# Side-chain preferences of a nanobody against a DUF1878 family protein

The starting design is a nanobody (VHH) modelled against a DUF1878 family protein from Bacillaceae, where it lies across a surface of helices and loops.

Target sequence: MEAIHKRLDKIEFHMRLLAKMKEEGEYPFYRMVIEQGLTEEELIEVYKLCAEVNKKMHEQVEEGLLSRSSLLTHFVGMLNIKLDPLSTIRAIQAQEKLYQELMETLLKVSPYR

Starting design: EVQLVESGGGLVQPGGSLTLSCAASGFTVSSASMAWYRQAPGKKRELVAFIHAIGVIEYMDSVKGRFTISRDNAKNSVYLQMNSLRAEDTAVYYCAADVPSRKGFSWGQGTLVTVSS

Structure prediction before any mutation:
Amino acid sequence: MEAIHKRLDKIEFHMRLLAKMKEEGEYPFYRMVIEQGLTEEELIEVYKLCAEVNKKMHEQVEEGLLSRSSLLTHFVGMLNIKLDPLSTIRAIQAQEKLYQELMETLLKVSPYR
Amino acid sequence: EVQLVESGGGLVQPGGSLTLSCAASGFTVSSASMAWYRQAPGKKRELVAFIHAIGVIEYMDSVKGRFTISRDNAKNSVYLQMNSLRAEDTAVYYCAADVPSRKGFSWGQGTLVTVSS
Repeated sequence: MEAIHKRLDKIEFHMRLLAKMKEEGEYPFYRMVIEQGLTEEELIEVYKLCAEVNKKMHEQVEEGLLSRSSLLTHFVGMLNIKLDPLSTIRAIQAQEKLYQELMETLLKVSPYR
Repeated sequence: EVQLVESGGGLVQPGGSLTLSCAASGFTVSSASMAWYRQAPGKKRELVAFIHAIGVIEYMDSVKGRFTISRDNAKNSVYLQMNSLRAEDTAVYYCAADVPSRKGFSWGQGTLVTVSS
């Protein structure tokens, strides 16, 4: 029991050092995943959410009915509770070029503006 | 220097199959998110398939079940297996990489796929 806890503490410390060794601006979303303790499955679900909201955004644009607030409501309402919405939107915007336009759109909604 | 070189395009009949390849250099494909985009004449470039660095895969709806994106880390390459090809799949196909240290996507020069009887 004590040996297991000490091994986990050492692994967590080494993970924090590895996060510092990478430049903070290169992988800000992965850093959040590590710091907030998301599992691989939880990360996959965040990406699925991004894909769903991104698809909805493009459908709205094609229909001429873009509602930025409805997209933000969808994203925040389904986002993993371990993750702060604003920090996550900014981190994904900085890291995931596929979702840069989506995240920019979400950031245009008050109070994030 | 980041380089992406596509190959495997060509002329194929409807219902046929093609495999596109993208050889990468200057970065490791397992460390990046990789994509295939296509652009038909007079149309905007559109995402076809995306594989995140962690392995999560996304497809546009019209190609789901017909196309498969994969990567081979040993060969530092990404593939697009295209089955049940249709005339509307005719386009120039581009390999793209989301390399974290770069601004924007890195692009290959494209490979033409023509689906015609």

All structures and binding outcomes described here come from computation, and none has been measured. Residues are numbered sequentially along each chain, not by an antibody scheme.

In the binder's CDR2, H52 rests on target Y47, I54 on target Y30 and L43, and V56 on target I44 and Y47, all in helices. Binder F50 and E58 reach a loop, the former packing against target L98 and the latter hydrogen bonding to target Y99. CDR3 gathers around target K97 in the same loop through binder D98, V99, R102 and F105, while binder P100 lies against target Y27. Framework residue D61 forms a salt bridge with target K55.

## CDR1 and CDR3 beside the target's loops

With the S31I edit, binding is expected to stay level with that of the starting design. The CDR1 serine only grazes target Y27, and isoleucine finds no lasting partner, so the added hydrophobic surface appears to go unused. The edit is not kept.

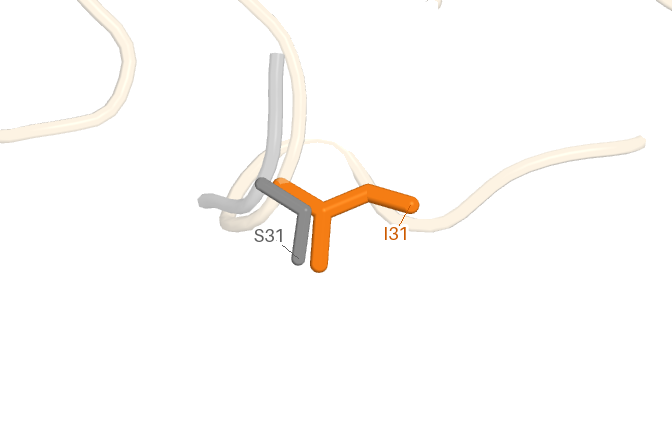
Close-up of S31I, with the old side chain gray and the new one orange; target residues, blue in other close-ups, are too distant to be drawn. The close-ups each come from a single predicted structure, whose polar contacts are dashed; some don't hold up in repeat predictions, and the text doesn't count them.

Predicted affinity for the V99Y variant goes down. Binder V99 hydrogen bonds to target K97 through its backbone, and with tyrosine the complex cannot be placed reliably. The large ring may disturb the shape of CDR3, although there are no dependable contacts to confirm this. Valine stays.

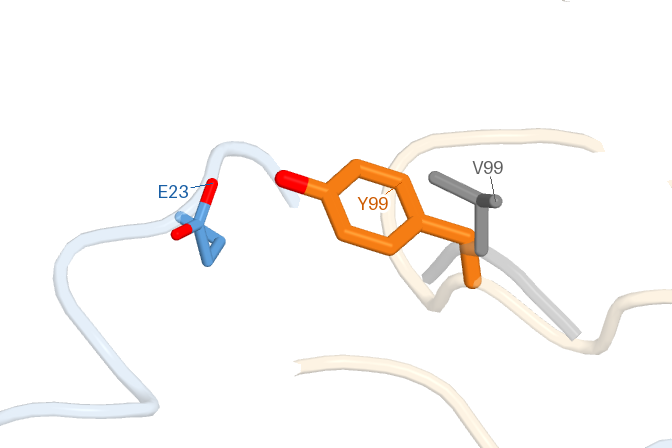
The V99Y edit, shown with target E23.

## The aromatic patch at target Y47 and Y99

Relative to the starting design, H52Y is predicted to bind better. Histidine packs against target Y47, whereas tyrosine also reaches target E96 and Y99 and hydrogen bonds to the latter. Binder E58 loses its own bond to target Y99, but the longer, hydroxyl-bearing side chain seems to more than repay that loss. This variant becomes the best design so far.

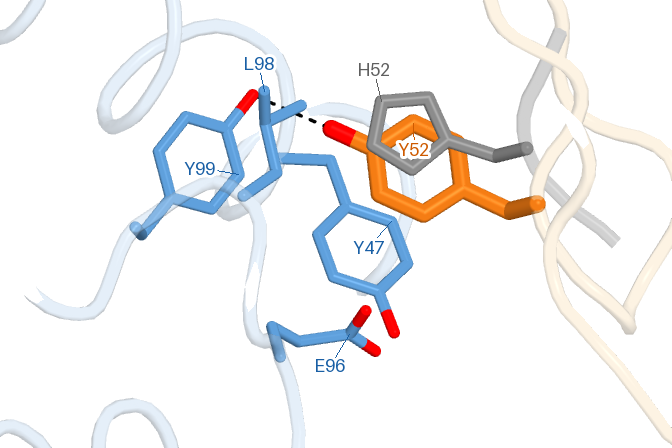
The H52Y edit among target Y47, E96, L98 and Y99.

Once S33Y is added, binding is expected to fall sharply. The serine makes only glancing contact with target E96, and the tyrosine variant yields no trustworthy arrangement of the two proteins. There may be too little room here for an aromatic ring, and serine is retained.

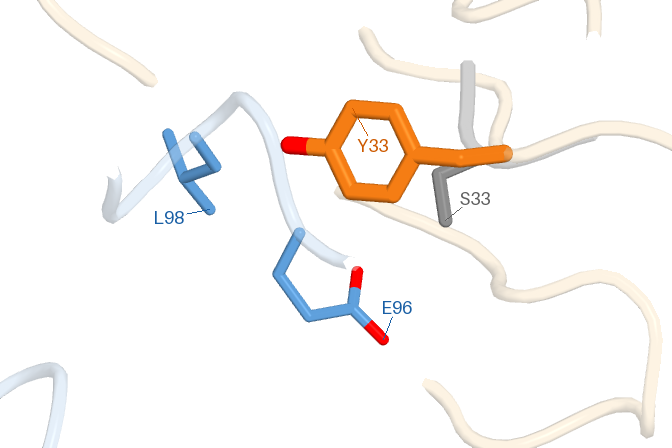
The S33Y edit beside target E96 and L98.

Predicted affinity drops for the Y52W variant. Binder Y52 combines packing with a hydrogen bond to target Y99, while tryptophan leaves the binding geometry uncertain. Tryptophan is wider and lacks the hydroxyl, and either difference could be responsible. The edit is set aside.

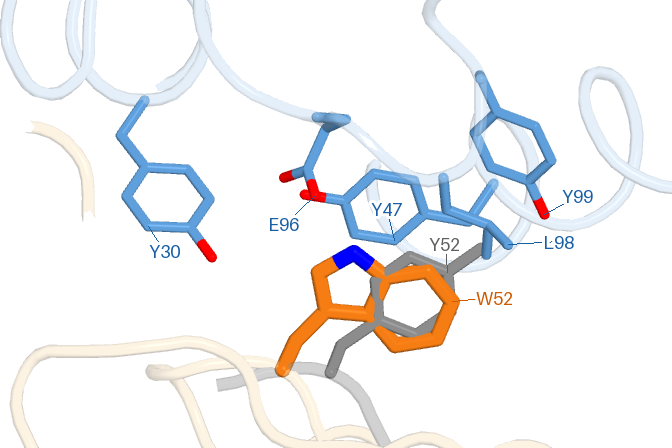
The Y52W edit with target Y30, Y47, E96, L98 and Y99.

Compared with the best design so far, Y52V is predicted to bind far worse. Again no reliable complex emerges, but a short, branched side chain is unlikely to span target Y47, E96 and Y99, and it offers no hydrogen bond. Tyrosine is carried forward.

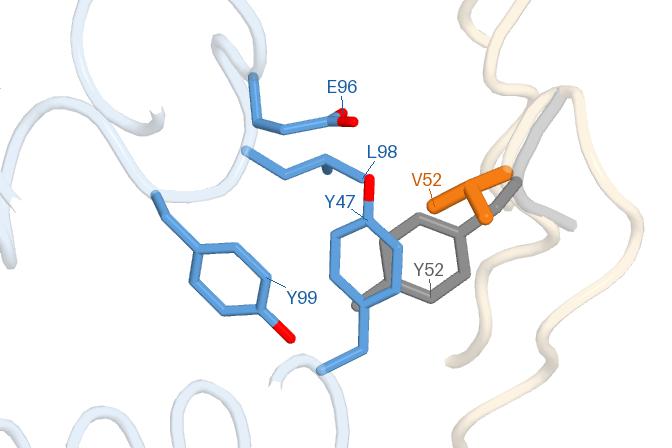
The Y52V edit, shown with target Y47, E96, L98 and Y99.

## Target K20 and the surrounding surface

With S30D, binding is expected to increase over the best design so far. The serine hydrogen bonds to target K20 through its backbone, and aspartate keeps that bond while adding a salt bridge to the same lysine. Binder T28 also gains a hydrogen bond to target E23 and binder S101 settles against target E24, although binder Y52 slips off target E96. Charge pairing is the most direct explanation, and the edit is kept alongside H52Y.

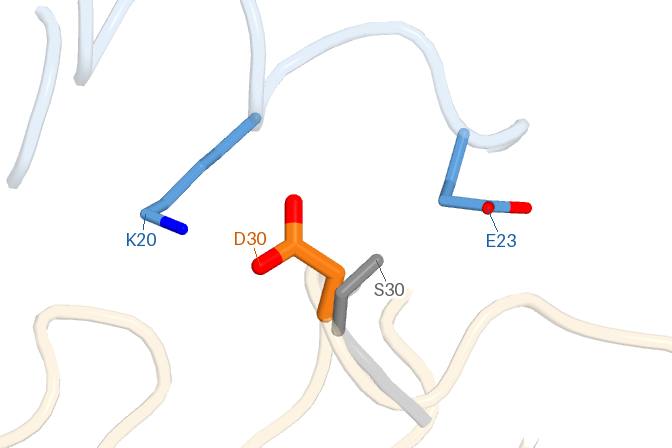
The S30D edit near target K20 and E23.

Predicted affinity falls steeply for the variant combining F50Y, V56D and P100N. Binder positions 50 and 56 still touch target L98 and I44, respectively, but the proline's packing against target Y27 gives way to an asparagine that only brushes target K97. CDR3 makes new hydrogen bonds, and CDR1 loses contacts with target E23. A carboxylate against a hydrophobic residue and the loss of proline's rigidity are both plausible costs, though the edits cannot be judged separately. None is kept.

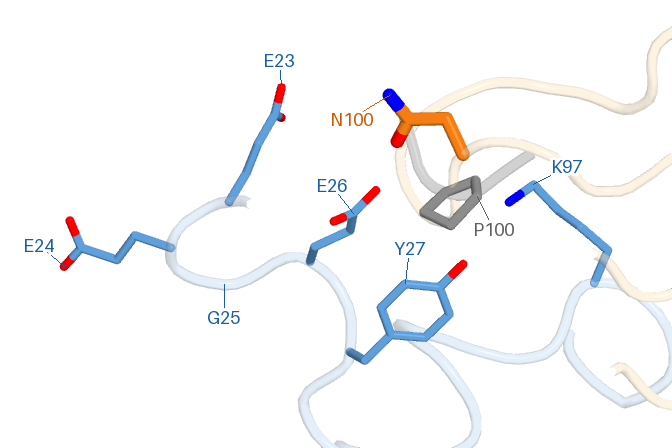
The P100N edit with target E23, E24, G25, E26, Y27 and K97.

Relative to the best design so far, A53V is predicted to bind about equally well. Alanine makes a backbone hydrogen bond to target K20, whereas valine packs against target K20, Y27 and Y30. Other contacts form, including binder P100 with target E26, but binder T28 and S31 release target E23. Gains and losses may cancel, and the best design is unchanged.

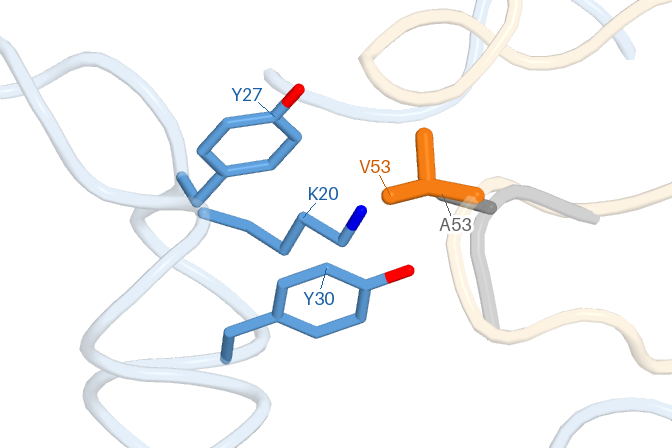
The A53V edit against target K20, Y27 and Y30.

When S101L is introduced, binding is again expected to hold level. The serine packs against target E24 and shares a backbone hydrogen bond with it, while leucine lies against target E26 instead. Among other shifts, binder L47 gains target L98 and binder I54 leaves target Y47. This looks like an exchange of comparable contacts, and serine is retained.

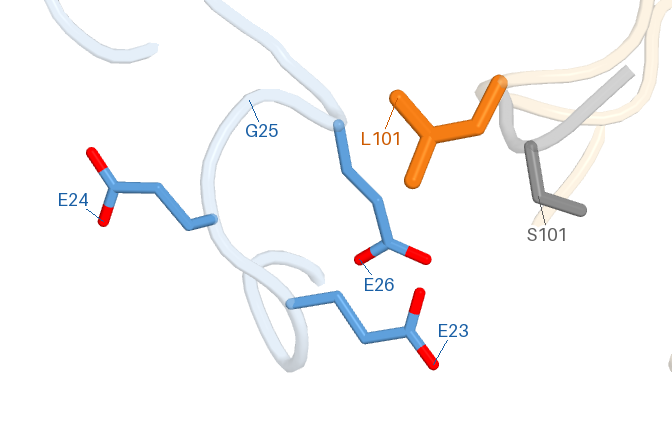
The S101L edit alongside target E23, E24, G25 and E26.

## CDR2 on the helical face

When A53V, V56I and E58Q are made together, predicted affinity rises greatly. Binder V53 trades alanine's backbone bond for packing against target K20, Y27 and Y30. Binder V56, which at this stage rests only on target I44, becomes an isoleucine covering target L43, I44 and Y47. Binder Q58 hydrogen bonds to target Y99, where glutamate merely skimmed target A51. Elsewhere, framework K44 gains a salt bridge with target E62, while binder I54 loses target L43.

Fuller hydrophobic coverage and the added polar contacts plausibly account for the gain. Since A53V alone is predicted to be neutral, the benefit presumably needs at least one of the other edits. All three enter the best design so far.

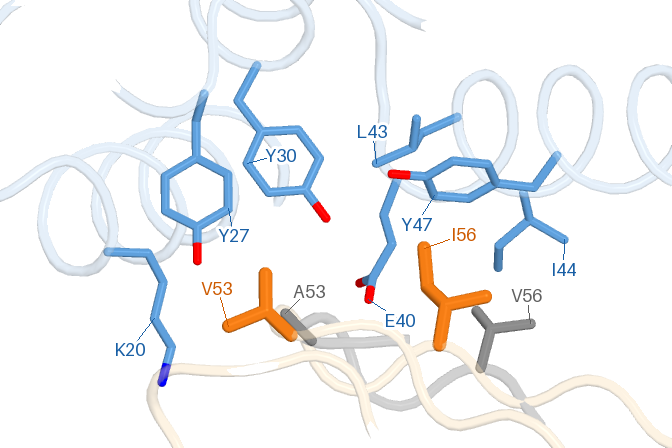
The A53V and V56I edits with target K20, Y27, Y30, E40, L43, I44 and Y47.

Against this new reference, I54L is predicted to bind worse. Isoleucine touches target R16, L17 and Y30, and leucine keeps L17 and Y30 but misses R16. Because the two side chains are isomers, the result suggests that the position of the branch matters here. Isoleucine stays.

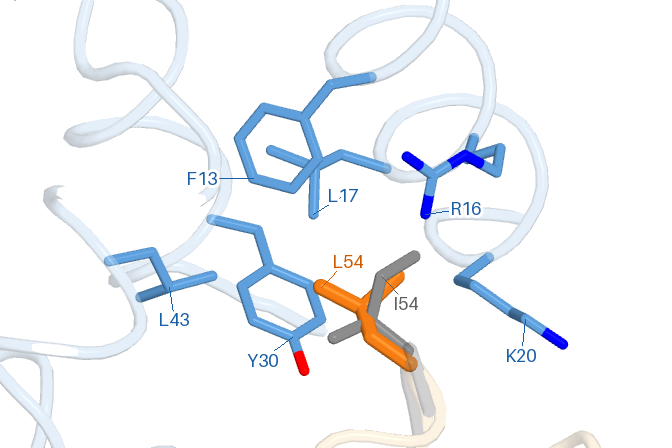
The I54L edit among target F13, R16, L17, K20, Y30 and L43.

## CDR1 and the target's lysines

With the reversion D30S, binding is expected to weaken. In the best design so far, binder D30 shows only its backbone hydrogen bond to target K20, and serine holds no stable contact. Even without a modelled salt bridge, the negative charge may help hold CDR1 near the lysine. Aspartate is retained.

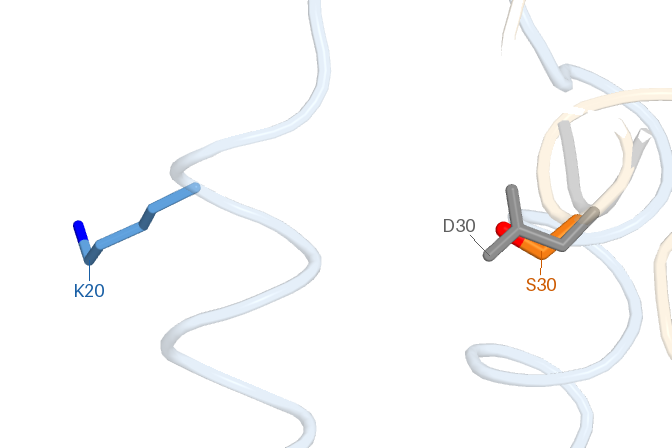
The D30S edit beside target K20.

Predicted affinity for the S31D variant goes up. Aspartate preserves the serine's backbone hydrogen bond to target Y27 and adds a salt bridge with target K22. Binder D30 also regains its salt bridge with target K20, and the backbone of binder I54 bonds to target R16. Isoleucine at position 31 made no evident difference in the starting design, so charge seems more useful here than bulk. The edit is carried forward.

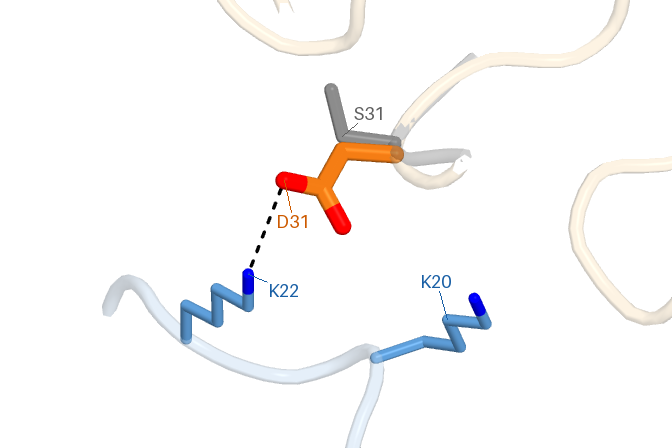
The S31D edit with target K20 and K22.

## Contacts around target K97 and the tyrosines

Relative to the best design so far, the variant carrying D98L, P100M and F105W is predicted to bind far worse. Leucine at binder position 98 packs against target K97 and L98 but forfeits aspartate's salt bridge and hydrogen bond to K97. Methionine exchanges proline's packing on target E26 and Y27 for a backbone bond to target K97. Tryptophan scarcely reaches target L98, where phenylalanine lay against both K97 and L98. Binder D31 also loses its links to target K22 and Y27.

Removing the close approach of like charges between binder D98 and target E96 apparently does not compensate. No single edit can be blamed, and all three are discarded.

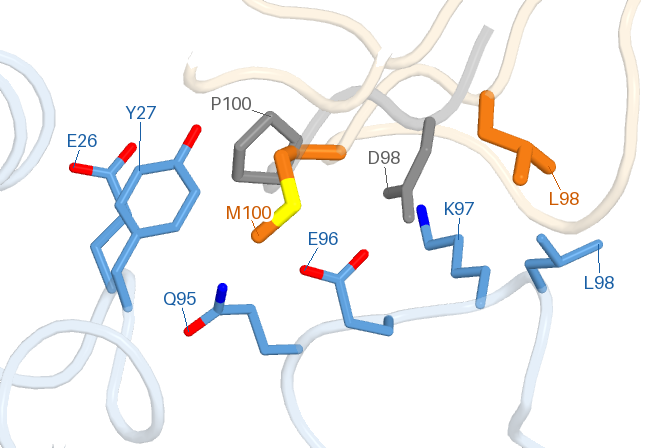
The D98L and P100M edits with target E26, Y27, Q95, E96, K97 and L98.

Once V53W is made, binding is expected to decrease greatly. Tryptophan still touches target K20 and Y30 but loses valine's contact with target Y27. The backbone bonds from binder D31 to target Y27 and from binder I54 to target R16 also disappear. A site that accepts alanine or valine seems too tight for an indole ring, and valine stays.

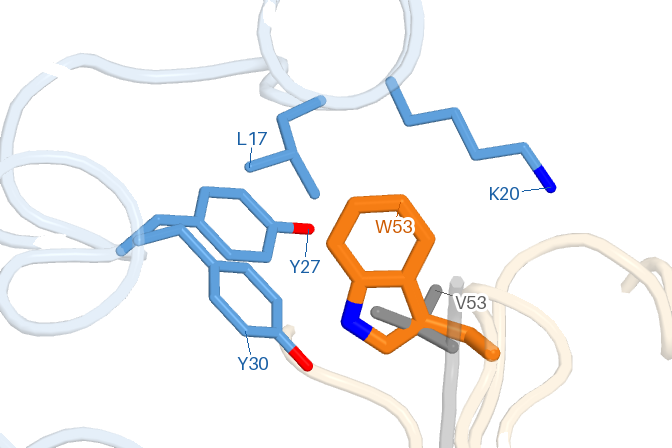
The V53W edit among target L17, K20, Y27 and Y30.

Predicted affinity drops sharply for the Y52P variant. Proline keeps none of tyrosine's contacts with target Y47, E96 and Y99. In addition, binder D30 loses its salt bridge, and binder D31 and V53 lose their contacts with target Y27. Beyond removing the aromatic ring, proline may distort the CDR2 backbone. Tyrosine is retained.

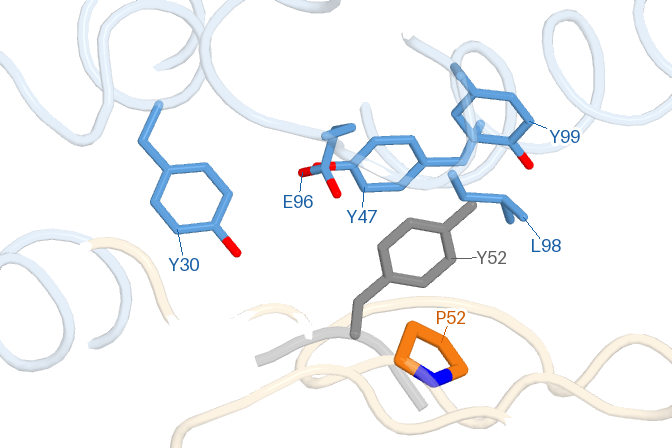
The Y52P edit with target Y30, Y47, E96, L98 and Y99.

## The interface as a whole

The best design overall carries S30D, S31D, H52Y, A53V, V56I and E58Q. Its interface is modelled with confidence, and it is predicted to bind far better than the starting design.

Final design: EVQLVESGGGLVQPGGSLTLSCAASGFTVDDASMAWYRQAPGKKRELVAFIYVIGIIQYMDSVKGRFTISRDNAKNSVYLQMNSLRAEDTAVYYCAADVPSRKGFSWGQGTLVTVSS

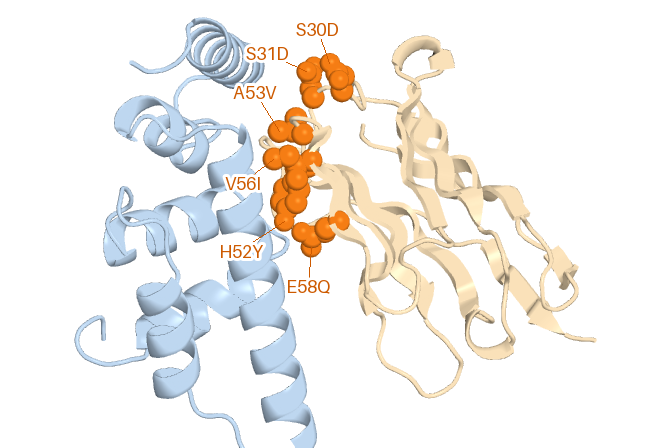
The whole final complex, with the target pale blue, the binder pale orange and the side chains that differ from the start as orange spheres.

The predictions favor a closely fitted, largely hydrophobic CDR2 flanked by acidic residues that meet the target's lysines. Binder position 52 does best with tyrosine, which packs against target Y47 and hydrogen bonds to target Y99, and position 54 prefers isoleucine to leucine. Binder V53, I56 and Q58 are favored as a group. In CDR1, aspartates at positions 30 and 31 suit target K20 and K22. Binder D98, P100 and F105 are best left in place around target K97 and Y27, although they were changed only in combinations.

The predictions argue against large aromatic residues at binder positions 33, 53 and 99, against tryptophan, valine or proline at 52 and, more tentatively, against a negative charge at 56. Extra hydrophobic bulk at 31 or 101 brings no predicted gain, so a larger side chain appears worthwhile only where the target offers both room and a matching partner.